# Designing a nanobody against a glycerol dehydratase reactivation factor

Our target is the small subunit of glycerol dehydratase reactivation factor from Fusobacteriaceae.

Target sequence: MDNRPNITLFCSDNIDREYINEILWGIEEEEIPYLLKIVPSKEVVKENYVSGTLEIGIGVLENGDALLTTRKYDKEYIQKANIFVEKNKLRDLGSNGARLVKGLPLR

Starting nanobody, numbered sequentially: QVQLVESGGGLVQAGGSLRLSCAASGLTLSDGESGWFRQAPGKEREFVAAIRVFGRTKYADSVKGRFTISRDNSKNTQYLQMNSLKPEDTAVYYCAANDEYIYRPNFEFDYWGQGTQVTVSS

Predicted starting complex, target first:
């Protein structure tokens, strides 16, 4: 059975890892696997982090915006939080990524 | 092709120390999680220690305070420092690793070494 995660995070390589920890912890608290890729900022685009079999994705842009979306969503994101100035929303953004995998109500 | 090669095992008296090494080729250890498992004769393979993404370390309760996992990224090698060894630590020790930053709630590894024997005598 394929054990690949259904959530992928693409994080711009200018972002220090400490700023995304709350997002990751939100996913981990829901006990859902994730794949994390650190990439050049130009590669943090929706077409990359929700392409193919990647149904749920989080892009962390070079300006610090974390964007949660799904492959089928017709707008740029379902939920956004800036990792520098909206730190108190980051845990919920991560948790909501995992809750989308589970089919649970968002927080 | 991925290869994990353990070394440093051997015979040691109780209370002694050993340092195991696992040299990796075909993957970069710092690109994912890696760890150590062990299997004693007649027992199931059991978790010993791991390095999670971003360097967080985890240990089995039976080895906490005695064993230390570490990694030297310039040599693409991970280590298990084993102190205050007990006869119960006798086992074949296996290196395990993944080649991506993948978090899984359970420790699940795609790549495994062949193992190195550690024998702790009274």
């Amino acid at each position: 059975m394929d054990n690949r995660p259904n959530i992928t995070l693409f994080c711009s390589d200018n972002i220090d890892r400490e700023y995304i920890n709350e997002i990751l912890w939100g996913i981990e608290e829901e006990e859902i696997p994730y794949l994390l890729k650190i990439v050049p900022s130009k590669e943090v685009v929706k077409e990359n982090y929700v392409s193919g079999t990647l149904e749920i994705g989080i892009g962390v842009l070079e300006n610090g915006d974390a964007l949660l979306t799904t492959r089928k969503y017709d707008k740029e994101y379902i939920q956004k939080a800036n990792i520098f100035v909206e730190k108190n929303k980051l845990r919920d953004l991560g948790s909501n990524g995992a809750r989308l995998v589970k089919g649970l109500p968002l927080r | 092709q991925v290869q994990l090669v353990e070394s440093g095992g051997g015979l040691v008296q109780a209370g002694g120390s050993l340092r195991l090494s696992c040299a990796a080729s075909g993957l970069t250890l710092s690109d994912g999680e890696s760890g150590w498992f062990r299997q004693a004769p007649g027992k199931e393979r059991e978790f010993v220690a791991a390095i999670r993404v971003f360097g967080r370390t985890k240990y089995a309760d039976s080895v906490k305070g005695r064993f230390t996992i570490s990694r030297d990224n310039s040599k693409n090698t991970q280590y298990l420092q084993m102190n205050s060894l007990k006869p119960e630590d006798t086992a074949v020790y296996y290196c395990a690793a993944n080649d991506e930053y993948i978090y899984r709630p359970n420790f699940e590894f795609d790549y495994w070494g062949q193992g190195t024997q550690v024998t702790v005598s009274s």

Every structure and effect here comes from computational prediction, and real binding may differ.

## Design 1

We mutate the binder's Ile102 to Leu, and predicted binding is about the same. This CDR3 residue goes from grazing the target's Pro5, Tyr34 and Leu35 to resting against Pro5. Either hydrophobic shape seems acceptable, and the starting nanobody remains the current lead.

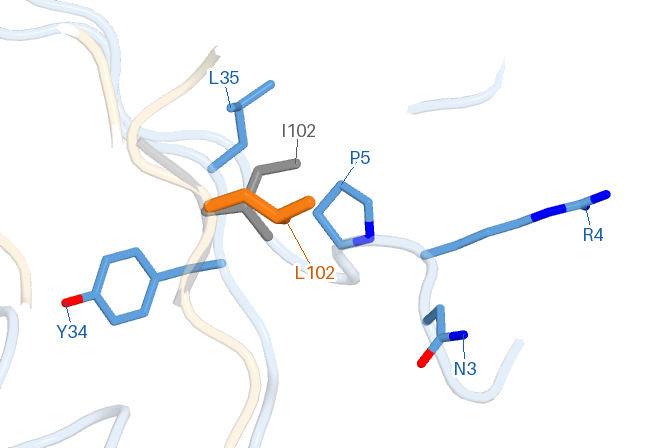
Ile102 to Leu, with the old side chain gray, the new one orange, and target residues including Pro5, Tyr34 and Leu35 blue. Throughout, dashed lines are the polar contacts of just the one model drawn; the text counts only contacts that most of the models share.

## Design 2

Following Val53 to Leu, Tyr101 to Arg and Arg104 to Pro, predicted binding is far weaker. No reliable pose emerges. In the current lead, Tyr101 pairs backbones with the target's Leu36 and Arg104 hydrogen-bonds to the target's Asn3. Proline might distort CDR3, but we cannot separate the mutations.

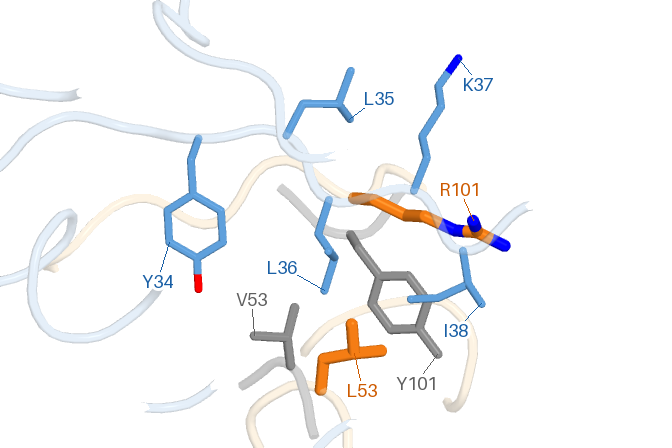
Tyr101 to Arg and Val53 to Leu, beside target residues Tyr34 through Ile38.

## Design 3

The Glu100 to Gly, Ile102 to Glu variant is predicted to bind far worse. Again, the model cannot place it confidently. Both original residues touch the target's Leu35, so removing one side chain and charging the other may leave that hydrophobic spot poorly covered.

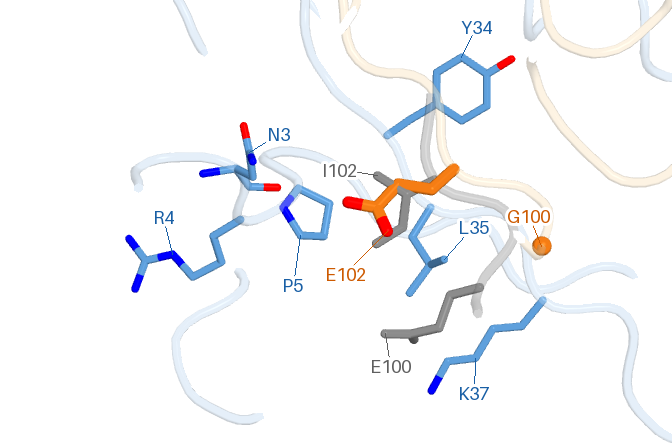
Ile102 to Glu and Glu100 to Gly, near the target's Pro5, Tyr34 and Leu35.

## Design 4

The predicted effect of Val53 to Ile, Phe54 to Ser and Arg56 to His is positive. Look at how CDR2 rearranges. Ile53 leans on the target's Tyr34, which valine only brushed. Phe54 lay against the target's Arg17, Leu24 and Leu36; serine instead meets Leu24 and Trp25 and hydrogen-bonds to Asn21 and Glu28. Position 56 trades a salt bridge with the target's Glu28 for packing on Trp25.

The binder's Ser30 and Tyr103 also gain hydrogen bonds, to the target's Arg17 and Glu28 respectively, while Arg104 loses its own. Together, these mutations become the current lead.

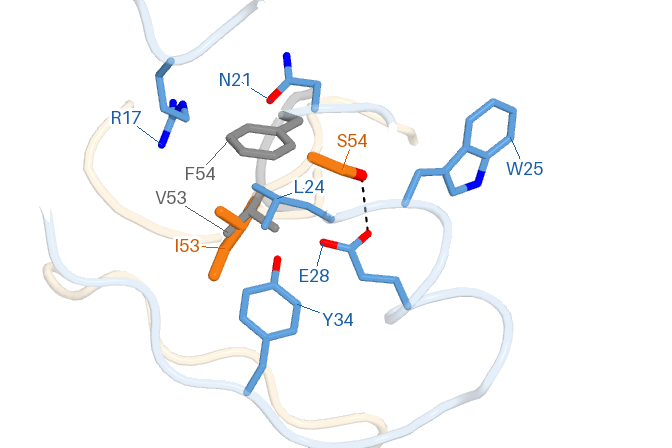
Phe54 to Ser and Val53 to Ile near the target's Leu24, Trp25, Glu28 and Tyr34, with the old binder overlaid on the new pose.

## Design 5

We try Ser54 to Thr, and the prediction matches the current lead. Threonine packs against the target's Asn21, Leu24 and Trp25 but loses serine's hydrogen bonds. The binder's Ser30 and Tyr103 lose their new bonds too, while Arg104 regains its bond. These changes may balance, and we keep serine.

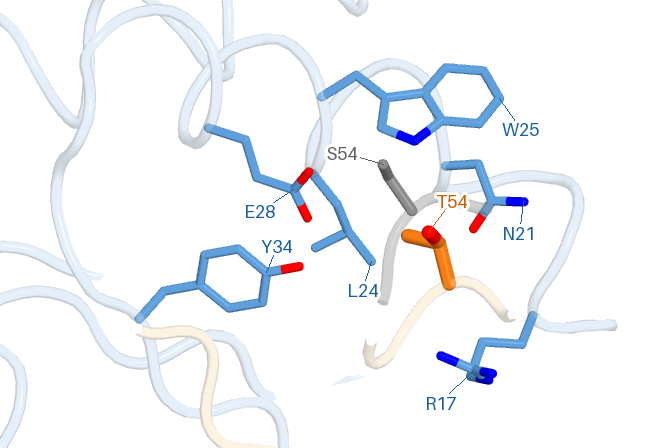
Ser54 to Thr, among the target's Asn21, Leu24, Trp25 and Glu28.

## Design 6

Following Ile53 to Val, the binder is expected to bind more weakly. Valine still reaches the target's Tyr34, but the binder's Pro105 loses contact with the target's Ile32. This lone reversal supports isoleucine, whose extra carbon perhaps seats the binder more snugly.

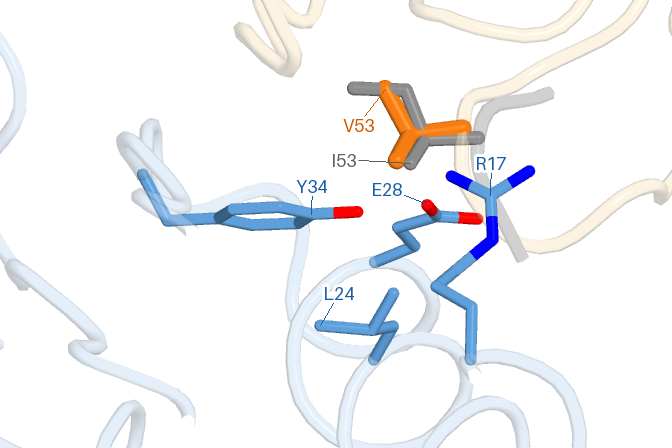
Ile53 to Val, near the target's Leu24, Glu28 and Tyr34.

## Design 7

The Arg52 to Glu, Ile53 to Thr, Ile102 to Leu variant has far worse predicted binding. Arg52 lay against the target's Glu28, and glutamate now puts like charges together, a plausible penalty. Thr53 adds backbone hydrogen bonds with the target's Arg17 and Glu28 but is less hydrophobic against Tyr34. Leu102 preserves contact with the target's Leu35.

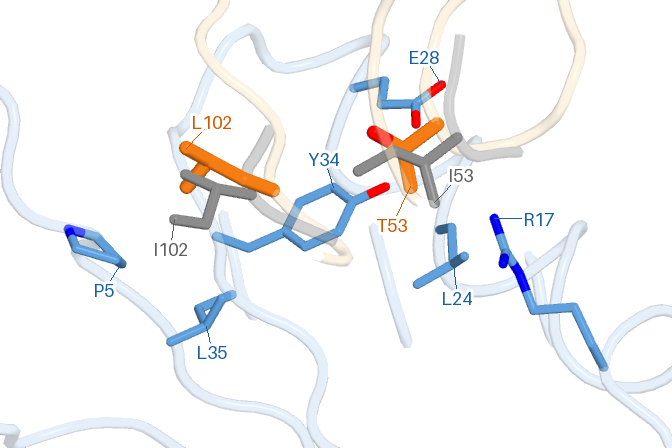
Ile53 to Thr and Ile102 to Leu, with the target's Arg17, Glu28, Tyr34 and Leu35.

## Design 8

The computed effect of Ser54 to Trp is strongly negative. Tryptophan occupies phenylalanine's old site on the target's Arg17, Leu24 and Leu36. Serine's hydrogen bonds disappear, along with His56's packing on the target's Trp25. A bulky ring probably keeps CDR2 from settling against the helix.

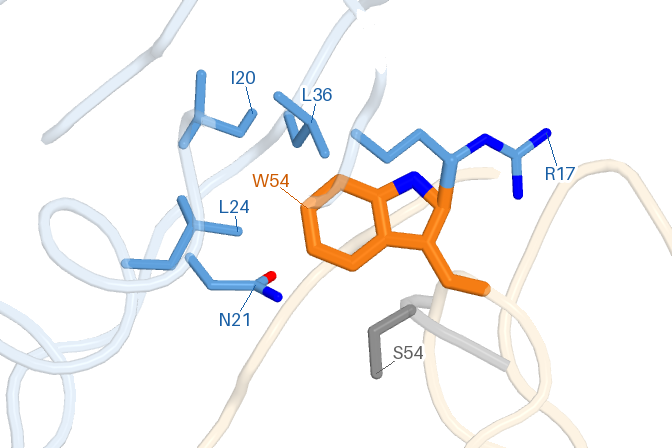
Ser54 to Trp near the target's Arg17, Leu24 and Leu36, with the old binder overlaid on the new pose.

## Design 9

We combine Arg52 to Ser, Ile53 to Leu and Tyr101 to Trp, and predicted binding falls far below the current lead. Ser52 hydrogen-bonds to the target's Glu28, Leu53 stays on Tyr34, and Trp101 extends to the target's Ile38. Yet the pose shifts, and the binder's Tyr103 loses its bond to Glu28. Added contacts need not mean a better fit.

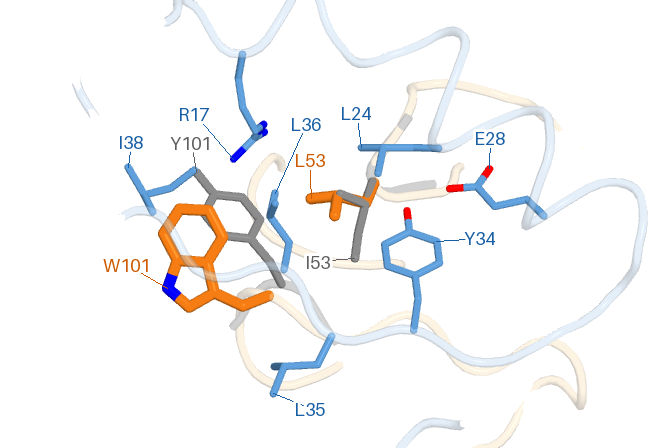
Tyr101 to Trp and Ile53 to Leu, near the target's Tyr34, Leu36 and Ile38.

## Design 10

Following Tyr101 to Gly, predicted binding is stronger. The ring's packing on the target's Arg17 and Leu36 is gone, as is Ile102's on the target's Leu35, but backbone pairing with Leu36 survives. The contacts don't explain the gain; glycine may let that backbone settle more comfortably. This becomes the current lead.

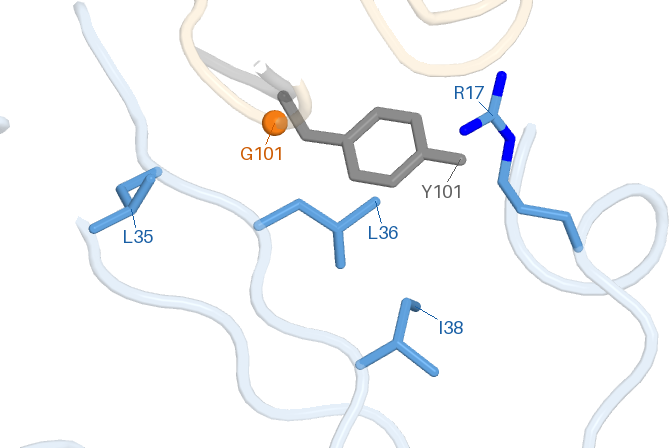
Tyr101 to Gly, beside the target's Arg17, Leu35, Leu36 and Ile38.

## Design 11

The Asp31 to Gly, Arg52 to Thr, Pro105 to Ser variant is modelled as binding far worse. Position 31 still only skims the target's Arg17, and Thr52 hydrogen-bonds to Glu28, while Tyr103 loses its bond there. Proline covered the target's Glu31, Ile32 and Pro33; serine keeps only Glu31. Losing that rigid, nonpolar cover may contribute.

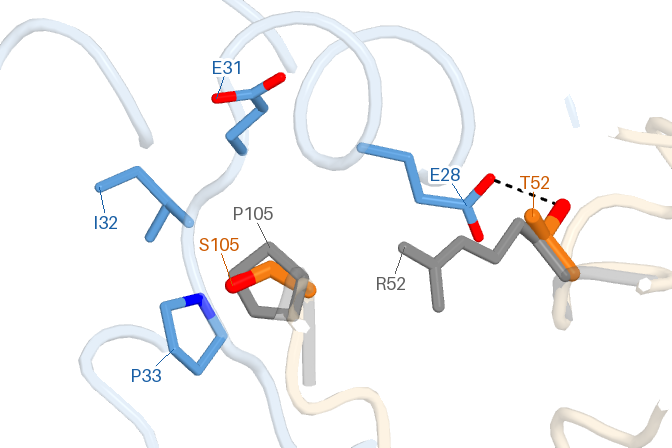
Pro105 to Ser and Arg52 to Thr, with the target's Glu28, Glu31, Ile32 and Pro33.

## Design 12

The expected effect of Arg52 to Gly with Tyr103 to His is negative. Glycine nearly abandons the target's Glu28. Histidine keeps tyrosine's packing on the target's Glu28 and Tyr34 and its backbone pairing with Tyr34, but loses Ile32, Pro33 and the hydrogen bond to Glu28. A new salt bridge from the binder's Lys58 to the target's Glu31 apparently cannot compensate.

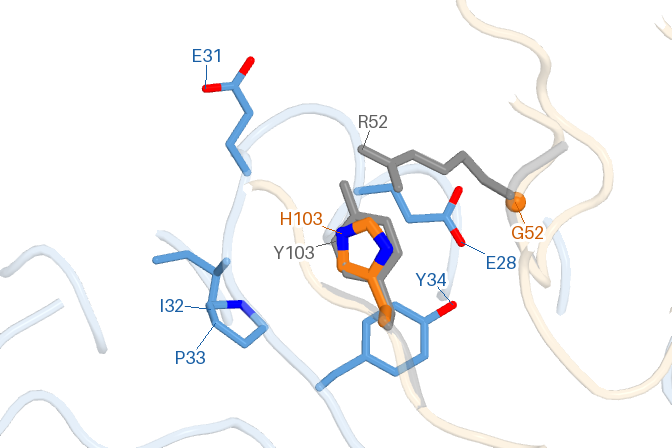
Tyr103 to His and Arg52 to Gly, near the target's Glu28, Ile32, Pro33 and Tyr34.

## Design 13

We pair Glu33 to Ala with Tyr103 to His, and the prediction beats the current lead. Histidine makes the same contacts as in design 12, while the binder's Arg52 now also reaches the target's Trp25. Binder position 33 has no stable target contact either way, though removing its charge might free Arg52 or suit this acidic surface. Neither mutation earns the credit alone, and we carry both forward.

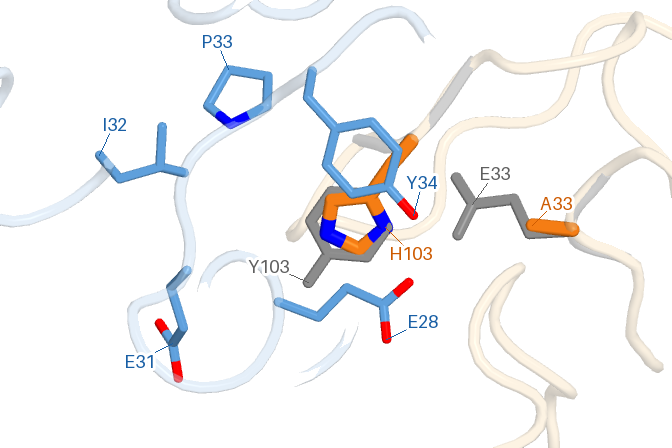
Tyr103 to His and Glu33 to Ala, with the target's Glu28, Pro33 and Tyr34.

## Design 14

Following Arg52 to Ser and Ser54 to Thr, predicted binding is weaker. Ser52 hydrogen-bonds to the target's Glu28 but gives up arginine's packing on Trp25 and Glu28, and Ile53 leaves the target's Leu24. Thr54 keeps its Glu28 bonds and was tolerated earlier, so we suspect the missing arginine.

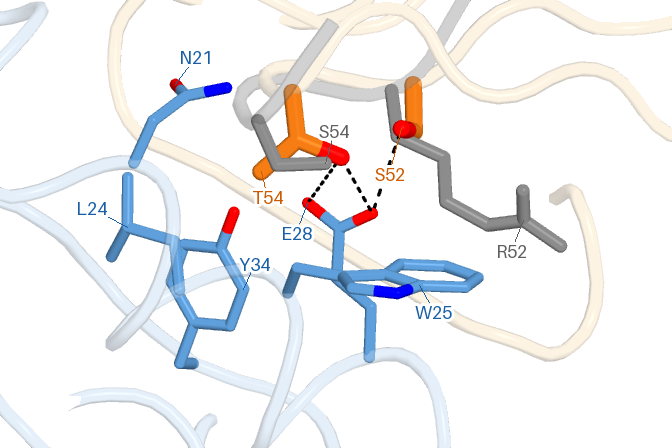
Ser54 to Thr and Arg52 to Ser, beside the target's Leu24, Trp25 and Glu28.

## Design 15

The Ile102 to Leu, Arg104 to Ser variant is predicted to bind worse. Like isoleucine, leucine lightly touches the target's Tyr34 and Leu35. Serine, however, loses arginine's contact with the target's Asn3, the likelier cause given design 1.

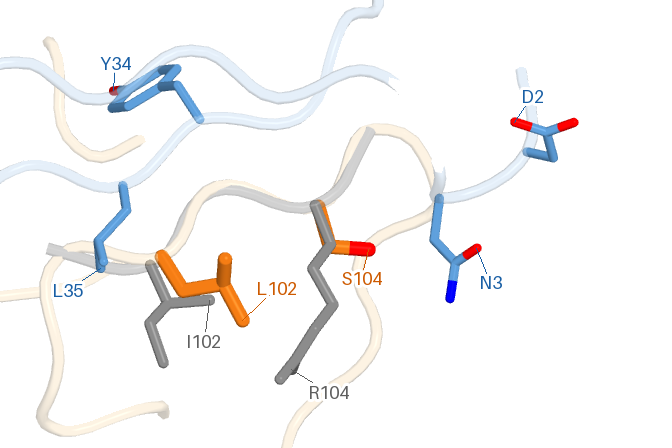
Ile102 to Leu and Arg104 to Ser, near the target's Asn3, Tyr34 and Leu35.

## Design 16

The predicted effect of Arg52 to Gly, Ile53 to Pro and Asn106 to Arg is sharply negative. We get no dependable pose. Asn106 had no lasting target contact, but the other mutations replace side chains covering the target's Leu24, Trp25, Glu28 and Tyr34, and may also deform CDR2.

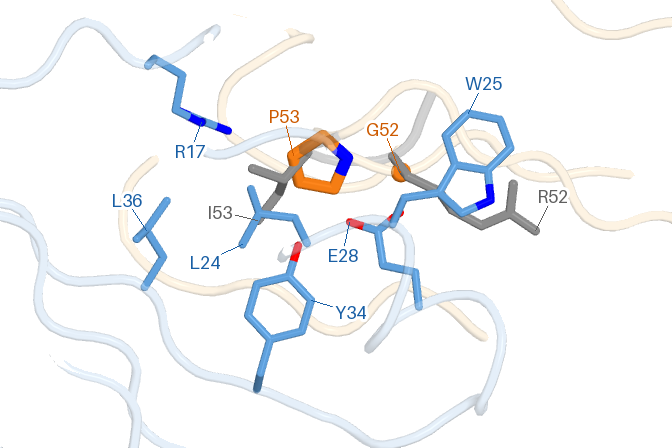
Ile53 to Pro and Arg52 to Gly, with the target's Leu24, Trp25, Glu28 and Tyr34.

## Design 17

We change Arg104 to Asn, and predicted binding drops below the current lead. Asparagine only grazes the target's Asn3, where arginine packed. As with serine, lost reach or lost positive charge could be responsible.

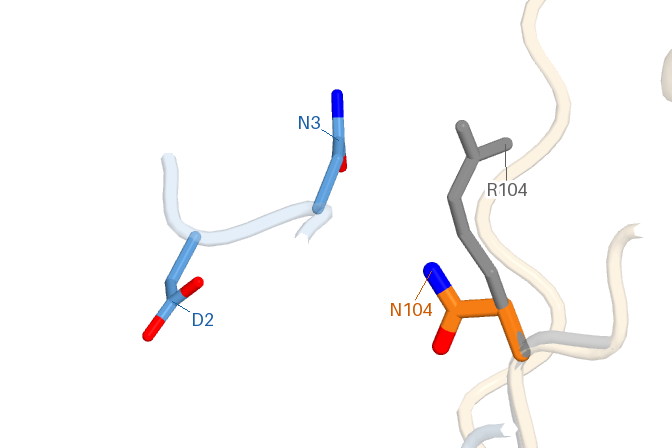
Arg104 to Asn, beside the target's Asp2 and Asn3.

## Design 18

Following Asp31 to Glu, Ser54 to Tyr and His103 to Glu, predicted binding is far weaker. Glu31 and Arg52 gain salt bridges with the target's Arg17 and Glu28 respectively, but Glu103 brings negative charge near Glu28. Tyr54 moves to the site tryptophan occupied, losing serine's hydrogen bonds, and the pose shifts. Bulk and repulsion probably both hurt.

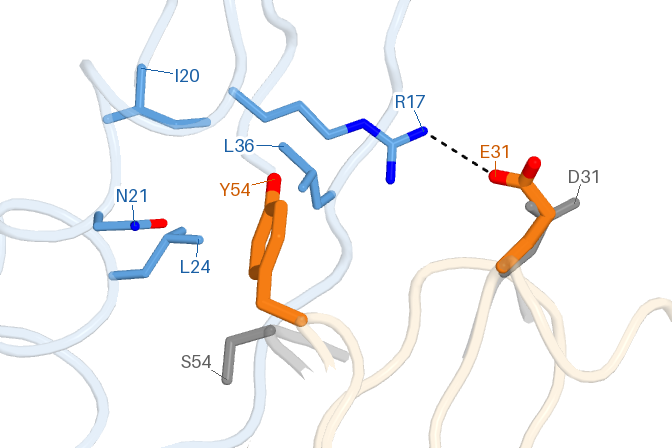
Ser54 to Tyr and Asp31 to Glu near the target's Arg17, Leu24 and Leu36, with the old binder overlaid on the new pose.

## What this target wants

Design 13 is the best overall, with a confidently modelled interface and far better predicted binding than the start. It carries Glu33 to Ala, Val53 to Ile, Phe54 to Ser, Arg56 to His, Tyr101 to Gly and Tyr103 to His.

Final sequence: QVQLVESGGGLVQAGGSLRLSCAASGLTLSDGASGWFRQAPGKEREFVAAIRISGHTKYADSVKGRFTISRDNSKNTQYLQMNSLKPEDTAVYYCAANDEGIHRPNFEFDYWGQGTQVTVSS

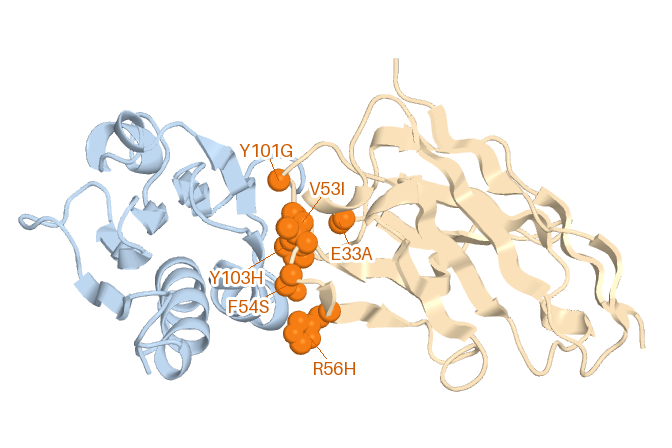
The final complex, with the target pale blue, the binder pale orange and side chains that differ from the start as orange spheres.

Against the target's helix, the predictions favor a closely fitted CDR2: long, positive Arg52 over Trp25 and Glu28, hydrophobic Ile53 between Leu24 and Tyr34, a small hydroxyl side chain at 54 near Glu28, and His56 on Trp25.

Along the target's strand, they favor CDR3 backbone pairing, Gly101 with Leu36 and an aromatic residue at 103 with Tyr34. Arg104 reaches the target's Asn3, and Pro105 covers its loop from Glu31 to Pro33.

The predictions argue against large rings at 54 and shorter side chains at 53 or 104. From combined mutations only, they also caution against replacing Arg52 or Pro105, and against placing negative charge beside the target's Glu28.